Shaping a nanobody against a Bacillota DUF1934 protein

The starting design was a 125-residue nanobody set against a DUF1934 domain-containing protein from Bacillota, gripping it through the CDR2 and CDR3 loops.

Target sequence: MAEHVQITVRSTSRFGGQEDQLIFRGTGTLEKLPEGWHLRYEAANEADGSAIVSDVKLETATHRAVVINEADSGGYGLLLDPKTPTATRIDGGDGGSLTLNVVTQEVAWQLSRQGHGFITLAYTLLIGTQPLSVLRVELTLTKEENRT

Starting nanobody: QVQLVETGGGLVQAGGSLRLSCAASGRTFSTYSIAWFRQAPGTEREFVALINILDTPVYADSVKGRFVISRDNDKNMAYLQMNSLKSEDTAIYYCGASRSANVLRALSPRGYDYWGQGTQVTVSS

Predicted starting complex, target first:
């Protein structure tokens, strides 16, 4: 059964010494599955209102995450595997694409079936062997509930 | 709040060189990452190169070693030096500006808030 949750996403990224910190707030659904956890959410950037739609699957046996993001700037998928580098592609259409290597430093979570907890994702993106960006994404979940 | 104009395109023989310029008007050019994208007929815009606000460059594999991106914040200019040109480099080249430091946005055309009108580069055999 999926729980309705409120979500705060704090994302820090660094690219060539330039840091960017984003806070998104929104809502979604958290579901416990036999293989792990499934979070779907929509959230908006507090600073400019730009939106992200995200699908996050956490795998208990492998301790990795599959993240599918759709943002105003485009969509992408990430396989975050702490044990081995992975790759992602940024499609340019017409057969053109840019492949990034992904090195995962951390996939961690503490979640309850009641919709409370946190998820931490830390990873580095590379083009070839060149490090491009170091990212840390922290999601905080609380059960969505009415007040009297 | 940034207006961009590309110049320097033209017809060149394979193996030749061209230097593209991206002139910016408006305030705070130095706070934007600047990128070059290109578009051949029937395709989407393809990432070529970017340079962030700390002068860190990134190149697509197809142009690495042949193209050099640079910027001059005092003149509100960015440049793309294109060497050893090939016929597959034929395209309209666009410069774009973005305030984001998120690299995944910076590598996508959708991550750019401002664009120039483009300049044609044609490489003949």
């Amino acid at each position: 059964m999926a729980e309705h949750v409120q979500i705060t996403v704090r994302s820090t990224s660094r690219f060539g010494g330039q840091e960017d910190q984003l806070i998104f707030r929104g809502t979604g659904t958290l579901e416990k599955l036999p293989e792990g956890w499934h979070l779907r959410y929509e959230a908006a950037n507090e600073a400019d209102g730009s939106a992200i739609v995200s699908d996050v699957k956490l795998e208990t046996a492998t301790h990795r995450a599959v993240v599918i993001n759709e943002a105003d700037s485009g969509g992408y998928g990430l396989l975050l595997d702490p044990k081995t580098p992975t790759a992602t592609r940024i499609d340019g259409g017409d057969g053109g694409s840019l492949t990034l290597n992904v090195v995962t430093q951390e996939v961690a979570w503490q979640l309850s079936r009641q919709g409370h907890g946190f998820i931490t994702l830390a990873y580095t993106l590379l083009i070839g062997t060149q490090p491009l960006s170091v990212l840390r994404v922290e999601l905080t979940l609380t059960k969505e509930e009415n007040r009297t | 709040q940034v207006q961009l104009v590309e110049t320097g395109g033209g017809l060149v023989q394979a193996g030749g060189s061209l230097r593209l310029s991206c002139a910016a008007s408006g305030r705070t050019f130095s706070t934007y990452s600047i990128a070059w994208f290109r578009q051949a007929p029937g395709t989407e815009r393809e990432f070529v190169a970017l340079i962030n606000i700390l002068d860190t460059p990134v190149y697509a594999d197809s142009v690495k070693g042949r193209f050099v991106i640079s910027r001059d914040n005092d003149k509100n200019m960015a440049y793309l030096q294109m060497n050893s040109l090939k016929s597959e480099d034929t395209a309209i080249y666009y410069c774009g500006a973005s305030r984001s430091a998120n690299v995944l946005r910076a590598l996508s055309p959708r991550g750019y808030d401002y664009w120039g009108q483009g300049t044609q580069v044609t490489v003949s055999s």

Residues are numbered sequentially along each chain, not by an antibody scheme. CDR2 lay against the target's Phe15 and the turn running from Gly16 to Gln18. CDR3 rested Val103, Leu104 and Leu107 on a largely hydrophobic surface that included the target's Tyr76, Ile90, Leu98 and Leu132. All structures and changes in binding described here came from computation, not experiment. Each candidate was made from the working design, the best so far, and compared with it.

The first candidate changed the binder's Leu107 to Arg in CDR3, where the leucine packed against the target's Leu98, Leu100 and Leu132. It underperformed badly in silico, and no reliable pose emerged. Burying a charge among leucines, with nothing to replace its surrounding water, was probably too costly.

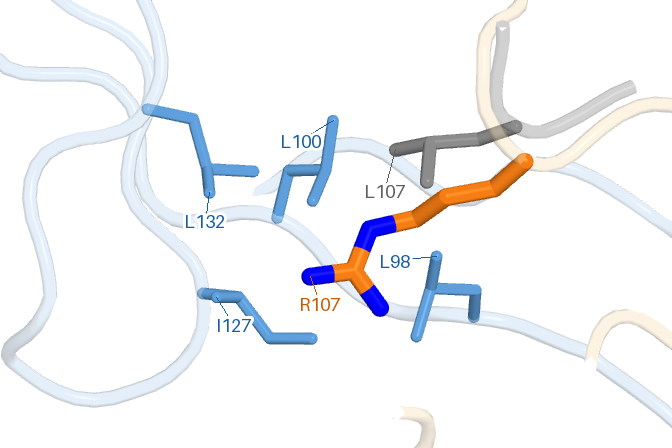
Leu107 to Arg, overlaid on the earlier pose near target Leu98, Leu100, Ile127 and Leu132, with the old side chain gray, the new one orange and target residues blue. The close-ups each come from a single predicted structure, whose polar contacts are dashed; the text goes by what most predictions agree on, which may be fewer bonds.

In CDR2, Leu54 to Glu replaced a side chain resting on the target's Gly17 and Gln18. This candidate outperformed the start in silico and became the working design. Glu54 packed on Gly16 and hydrogen-bonded to the Gly17 backbone, suggesting that a polar group suited this glycine turn. The pose also shifted: the binder's Asn52 and Thr56 lost hydrogen bonds, while its framework residues Glu46 and Asp61 reached the target's Gly95 and Ser97. The gain may therefore have been partly indirect.

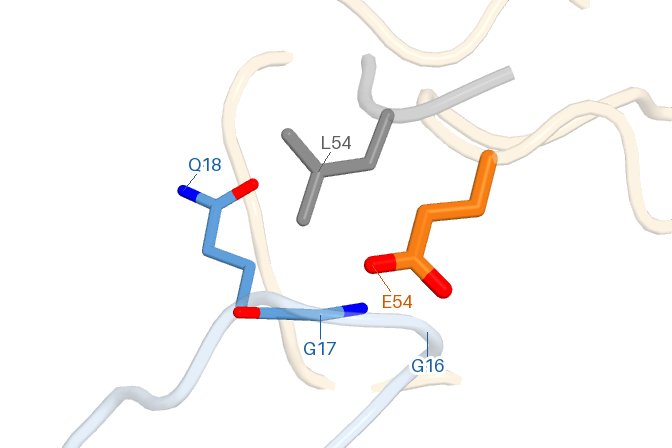
Leu54 to Glu beside target Gly16, Gly17 and Gln18.

Next came Thr56 to Met, at a CDR2 position that now only grazed the target's Gln130. The candidate performed about level with the working design in silico and was set aside. Methionine packed on Gln130 and Leu132, but lost contacts with the target's Ser97 and Ser13 may have offset this.

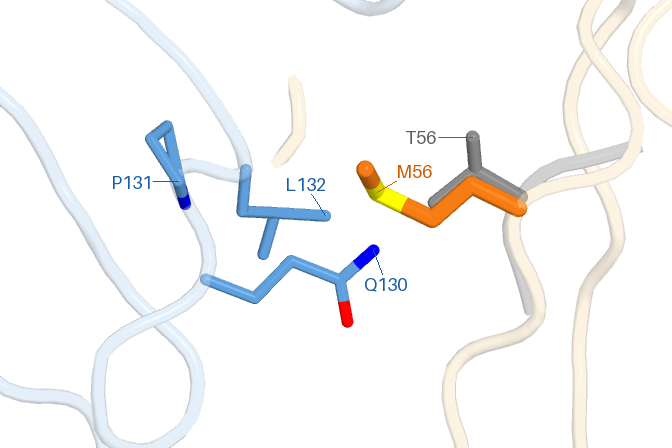
Thr56 to Met near target Gln130, Pro131 and Leu132.

Ala101 to Arg altered a CDR3 residue that packed on the target's Gln18, Glu19 and Asp20 and hydrogen-bonded through its backbone to Ser13. In silico, it underperformed. Arginine still touched Gln18 and Asp20 but formed no salt bridge, and the Ser13 bond and Glu19 contact disappeared as the pose shifted. The longer side chain probably disturbed a close fit.

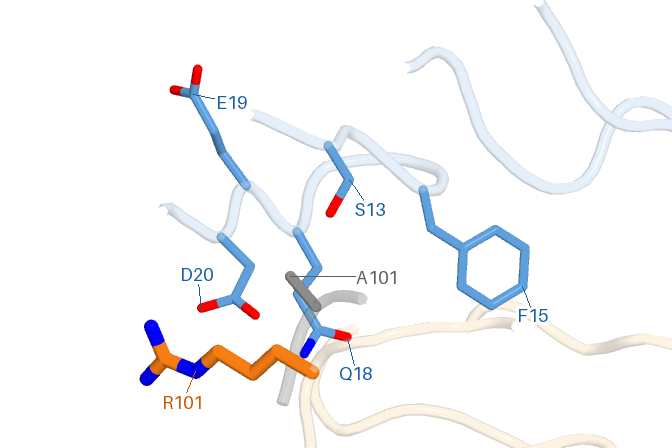
Ala101 to Arg among target Ser13, Phe15, Gln18, Glu19 and Asp20.

The binder's Val103 sat against the target's Phe15, Leu132 and Ser133. Changing Val103 to Lys gave a candidate that underperformed by a wide margin in silico. It had no dependable pose to inspect, but a long, charged side chain was likely a poor match for those nonpolar neighbours.

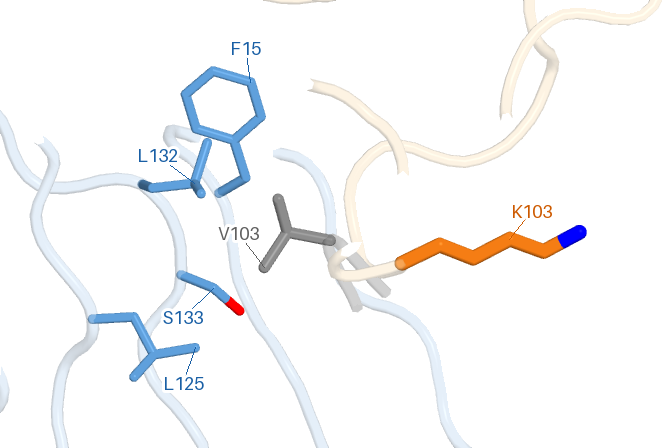
Val103 to Lys near target Phe15, Leu125, Leu132 and Ser133.

Another candidate combined Leu50 to His, Glu54 to Arg and Ala106 to Pro. Leu50 had packed on the target's Phe15, Ala106 had brushed it, and Glu54 had held the glycine turn. The combination severely underperformed in silico and yielded no trustworthy pose. Added polarity near Phe15, a reversed charge or a constrained CDR3 backbone could each have contributed.

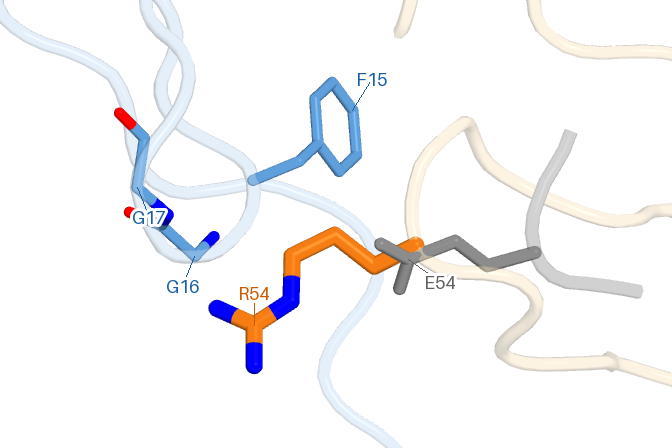
Glu54 to Arg beside target Phe15, Gly16 and Gly17.

Arg105 to Lys, Ala106 to Val and Pro109 to Leu came together in CDR3. Arg105 had formed a salt bridge with the target's Asp48, hydrogen-bonded to Ser50 and packed on Leu22, while Ala106 and Pro109 only skimmed Phe15 and Ser73, respectively. This candidate underperformed in silico. In a shifted pose, Lys105 kept none of arginine's partners, Val106 still made little contact, and Leu109 met the target's Gly92 and Gly93. Losing the arginine's network was a plausible cause, though no edit was isolated.

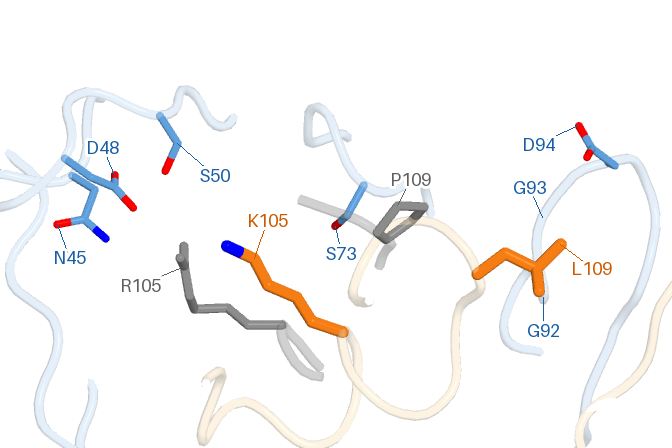
Arg105 to Lys and Pro109 to Leu, with target Asp48, Ser50, Ser73, Gly92 and Gly93.

Ala101 to Ser added just a hydroxyl to the residue lying against the target's Ser13 and Gln18 to Asp20. The working design outperformed this candidate in silico. Serine gained a hydrogen bond to Asp20 but lost the Ser13 bond and Glu19 contact, apparently a poor exchange.

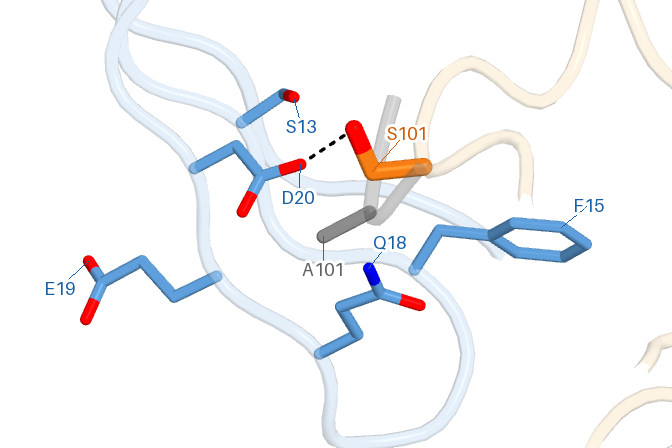
Ala101 to Ser among target Ser13, Phe15, Gln18, Glu19 and Asp20.

Ala101 to Met put a flexible, nonpolar side chain against those same target residues. It underperformed in silico. The Ser13 bond and Glu19 contact vanished again, and the binder's Asp61 lost contacts as well. With charged, polar and nonpolar replacements all behaving alike, alanine's small size seemed to be what mattered.

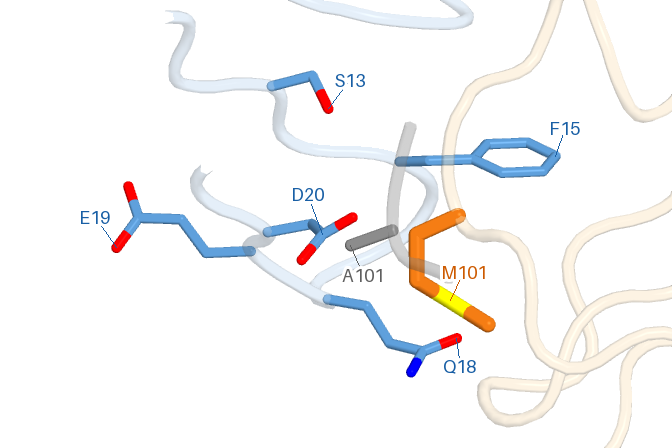
Ala101 to Met among target Ser13, Phe15, Gln18, Glu19 and Asp20.

Further along CDR3, Ser108 to Arg replaced a residue hydrogen-bonded to the target's Ser73. Performance in silico was essentially unchanged, so serine stayed. Arginine bonded to the target's Gly74 backbone instead, seemingly an even trade.

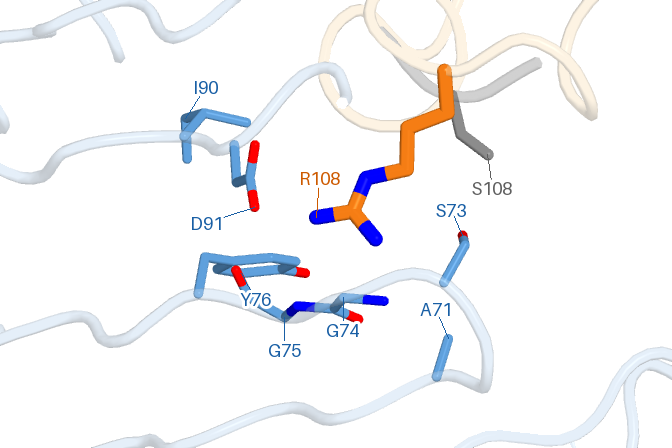
Ser108 to Arg near target Ser73, Gly74, Gly75 and Tyr76.

Asn102 to Phe changed a CDR3 residue that touched the target's Ser13 and Leu22. The candidate outperformed the working design in silico and took its place. Phe102 kept both contacts and extended over Ser11, Thr12, Asp20 and Gln21. Its flat ring probably covered these strands more fully than asparagine could, showing how even a fairly polar surface can offer room for packing.

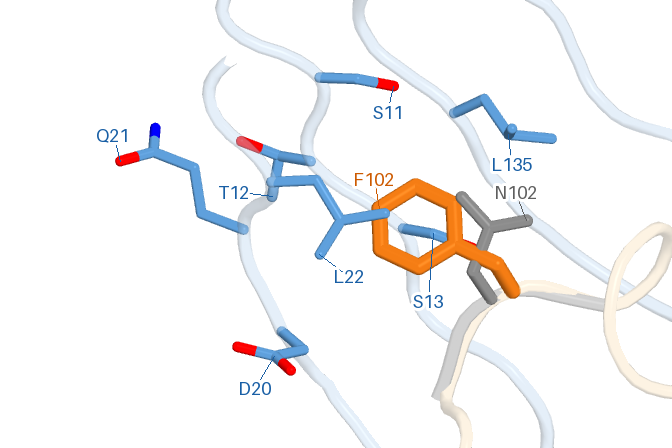
Asn102 to Phe against target Ser11, Thr12, Ser13, Asp20, Gln21 and Leu22.

The binder's Ser100 had only glancing contact with the target's Phe15 and Gln18. The edit Ser100 to Arg underperformed in silico. Arginine approached the target's Asp20, Leu22 and Asp48 without engaging them firmly, and the binder's Phe47 lost its packing on target Leu98. The extra bulk may have unsettled the fit elsewhere.

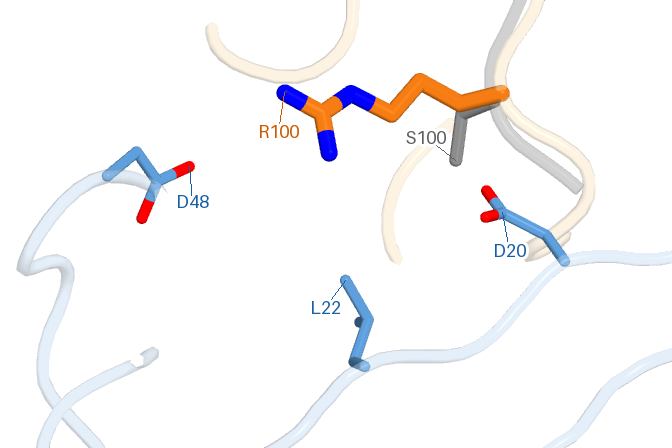
Ser100 to Arg near target Asp20, Leu22 and Asp48.

Leu104 to Phe enlarged a CDR3 side chain packed on the target's Tyr76 and Ile90. This candidate roughly matched the working design in silico and was not kept. The ring also reached target Leu125, while the binder's Glu44 lost a hydrogen bond to target Asp94. The site appeared to accept either hydrophobic residue.

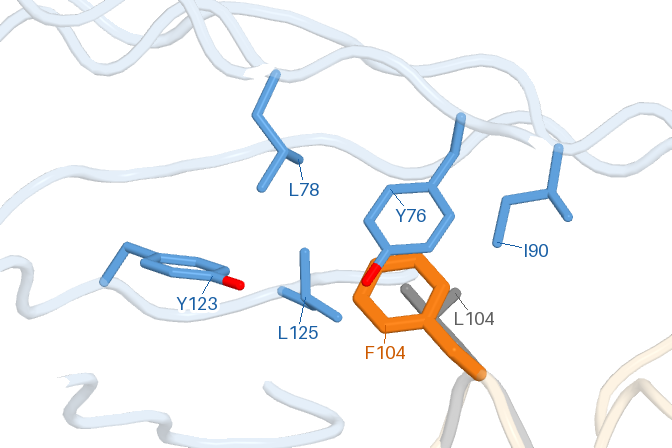
Leu104 to Phe among target Tyr76, Leu78, Ile90, Tyr123 and Leu125.

In CDR1, Ser33 to Asn lengthened a residue that scarcely reached the target's Phe15 and Gln18. It neither outperformed nor underperformed in silico, leaving the working design unchanged. Asparagine packed on Phe15 and hydrogen-bonded to Gln18, perhaps gaining little over the bonds it could make with water.

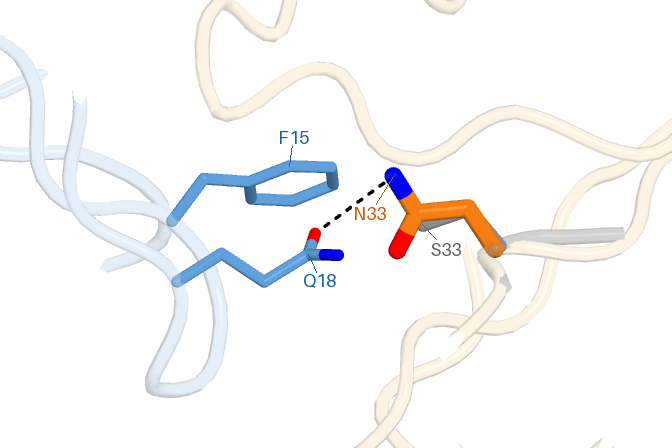
Ser33 to Asn beside target Phe15 and Gln18.

Arg99 to Gln removed a charge from a CDR3 residue whose backbone hydrogen-bonded to the target's Gln18. This candidate outperformed the working design in silico and was carried forward. Glutamine kept the same bond, so the contacts did not explain the gain.

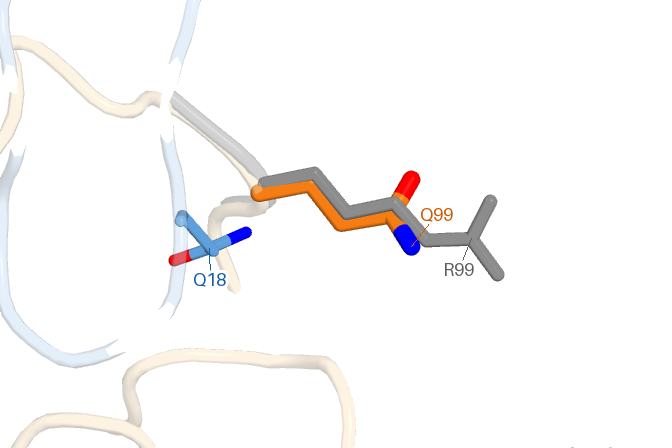
Arg99 to Gln beside target Gln18.

Ser33 to Asn and Leu104 to Phe then returned alongside Ile53 to Thr. Ser33 had grazed the target's Phe15 and Gln18, Leu104 had packed on Tyr76 and Ile90, and Ile53 had rested on Gly17 and Gln18. Together they outperformed the working design in silico, and all three were kept. Thr53 hydrogen-bonded to the Gly17 backbone, Phe104 reached Leu125, and the binder's Asn33 and Leu50 packed on Phe15. Although the other two edits had been neutral singly on an earlier design, Thr53 was never tested alone, so the credit belonged to the set.

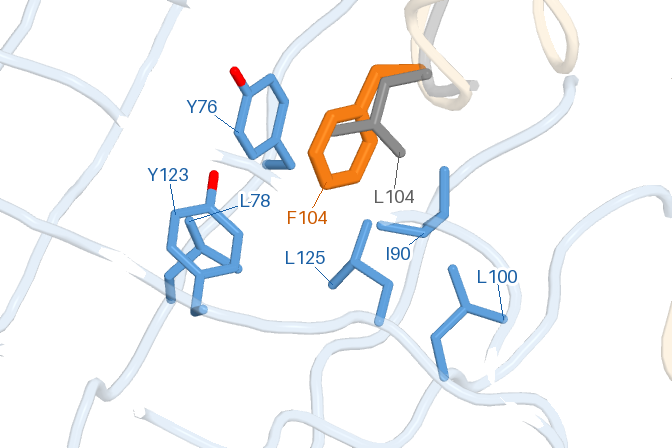
Leu104 to Phe among target Tyr76, Leu78, Ile90, Leu100, Tyr123 and Leu125.

Ser100 to Arg was tried on this new working design, where serine still lay at the fringe of the target's Phe15 and Gln18. It again underperformed in silico, even though arginine now formed a salt bridge with target Asp20. The binder's Thr53 and Glu46 lost hydrogen bonds, and its Glu44 came close to the like-charged target Asp94. As before, accommodating arginine seemed to cost contacts elsewhere.

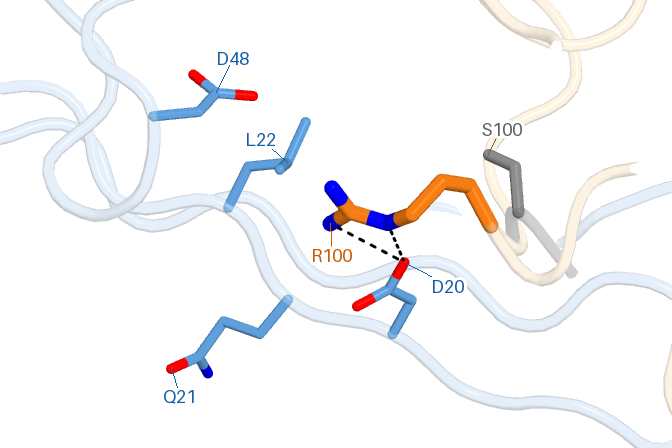
Ser100 to Arg near target Asp20, Gln21, Leu22 and Asp48.

Arg110 to Lys altered a CDR3 residue that packed on the target's Asp72 and hydrogen-bonded to its backbone. The two designs performed comparably in silico, and arginine was retained. Lysine hardly reached Asp72, suggesting that this contact contributed little.

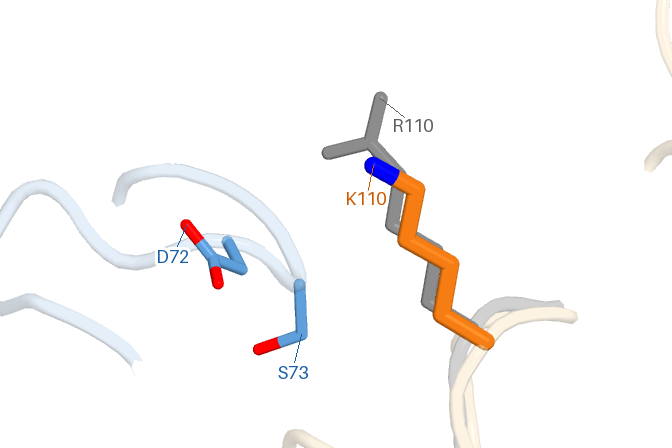
Arg110 to Lys near target Asp72 and Ser73.

The best design overall carried Ser33 to Asn, Ile53 to Thr, Leu54 to Glu, Arg99 to Gln, Asn102 to Phe and Leu104 to Phe. It far outperformed the start in silico, with a confidently predicted interface.

Final nanobody: QVQLVETGGGLVQAGGSLRLSCAASGRTFSTYNIAWFRQAPGTEREFVALINTEDTPVYADSVKGRFVISRDNDKNMAYLQMNSLKSEDTAIYYCGASQSAFVFRALSPRGYDYWGQGTQVTVSS

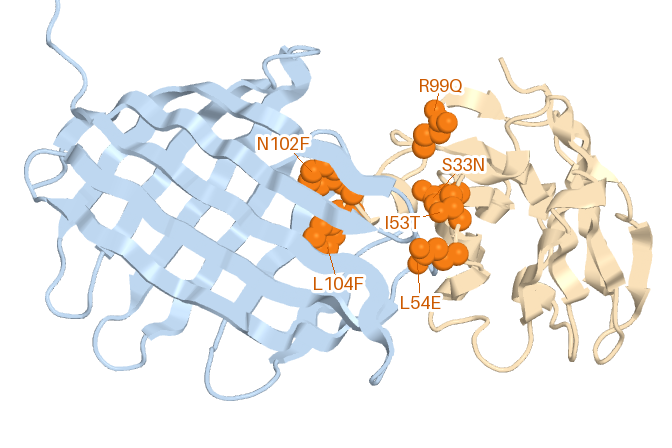
The final complex, with the target pale blue, the binder pale orange and side chains that differ from the start as orange spheres.

The predictions favored a binder with a nonpolar CDR3 core: Val103 against the target's Phe15 and Leu132, Leu or Phe at 104 against Tyr76 and Ile90, and Leu107 against Leu98. Beside it, they favored a small Ala101, bonded through its backbone to target Ser13, and an aromatic ring at 102 across the neighbouring strands. Polar Thr53 and Glu54 suited the target's glycine turn, and Gln was preferred to Arg at 99. The binder's framework supplied further contacts, with Glu46, Phe47 and Asp61 lining the target's stretch from Arg89 to Leu98.

The predictions argued against positive charge at binder positions 103 and 107, anything larger than alanine at 101, arginine at 100 and, less certainly, replacing Arg105. Edits at 56, 108 and 110 made little difference. A new hydrogen bond or salt bridge was not enough to improve predicted binding when the surrounding fit suffered.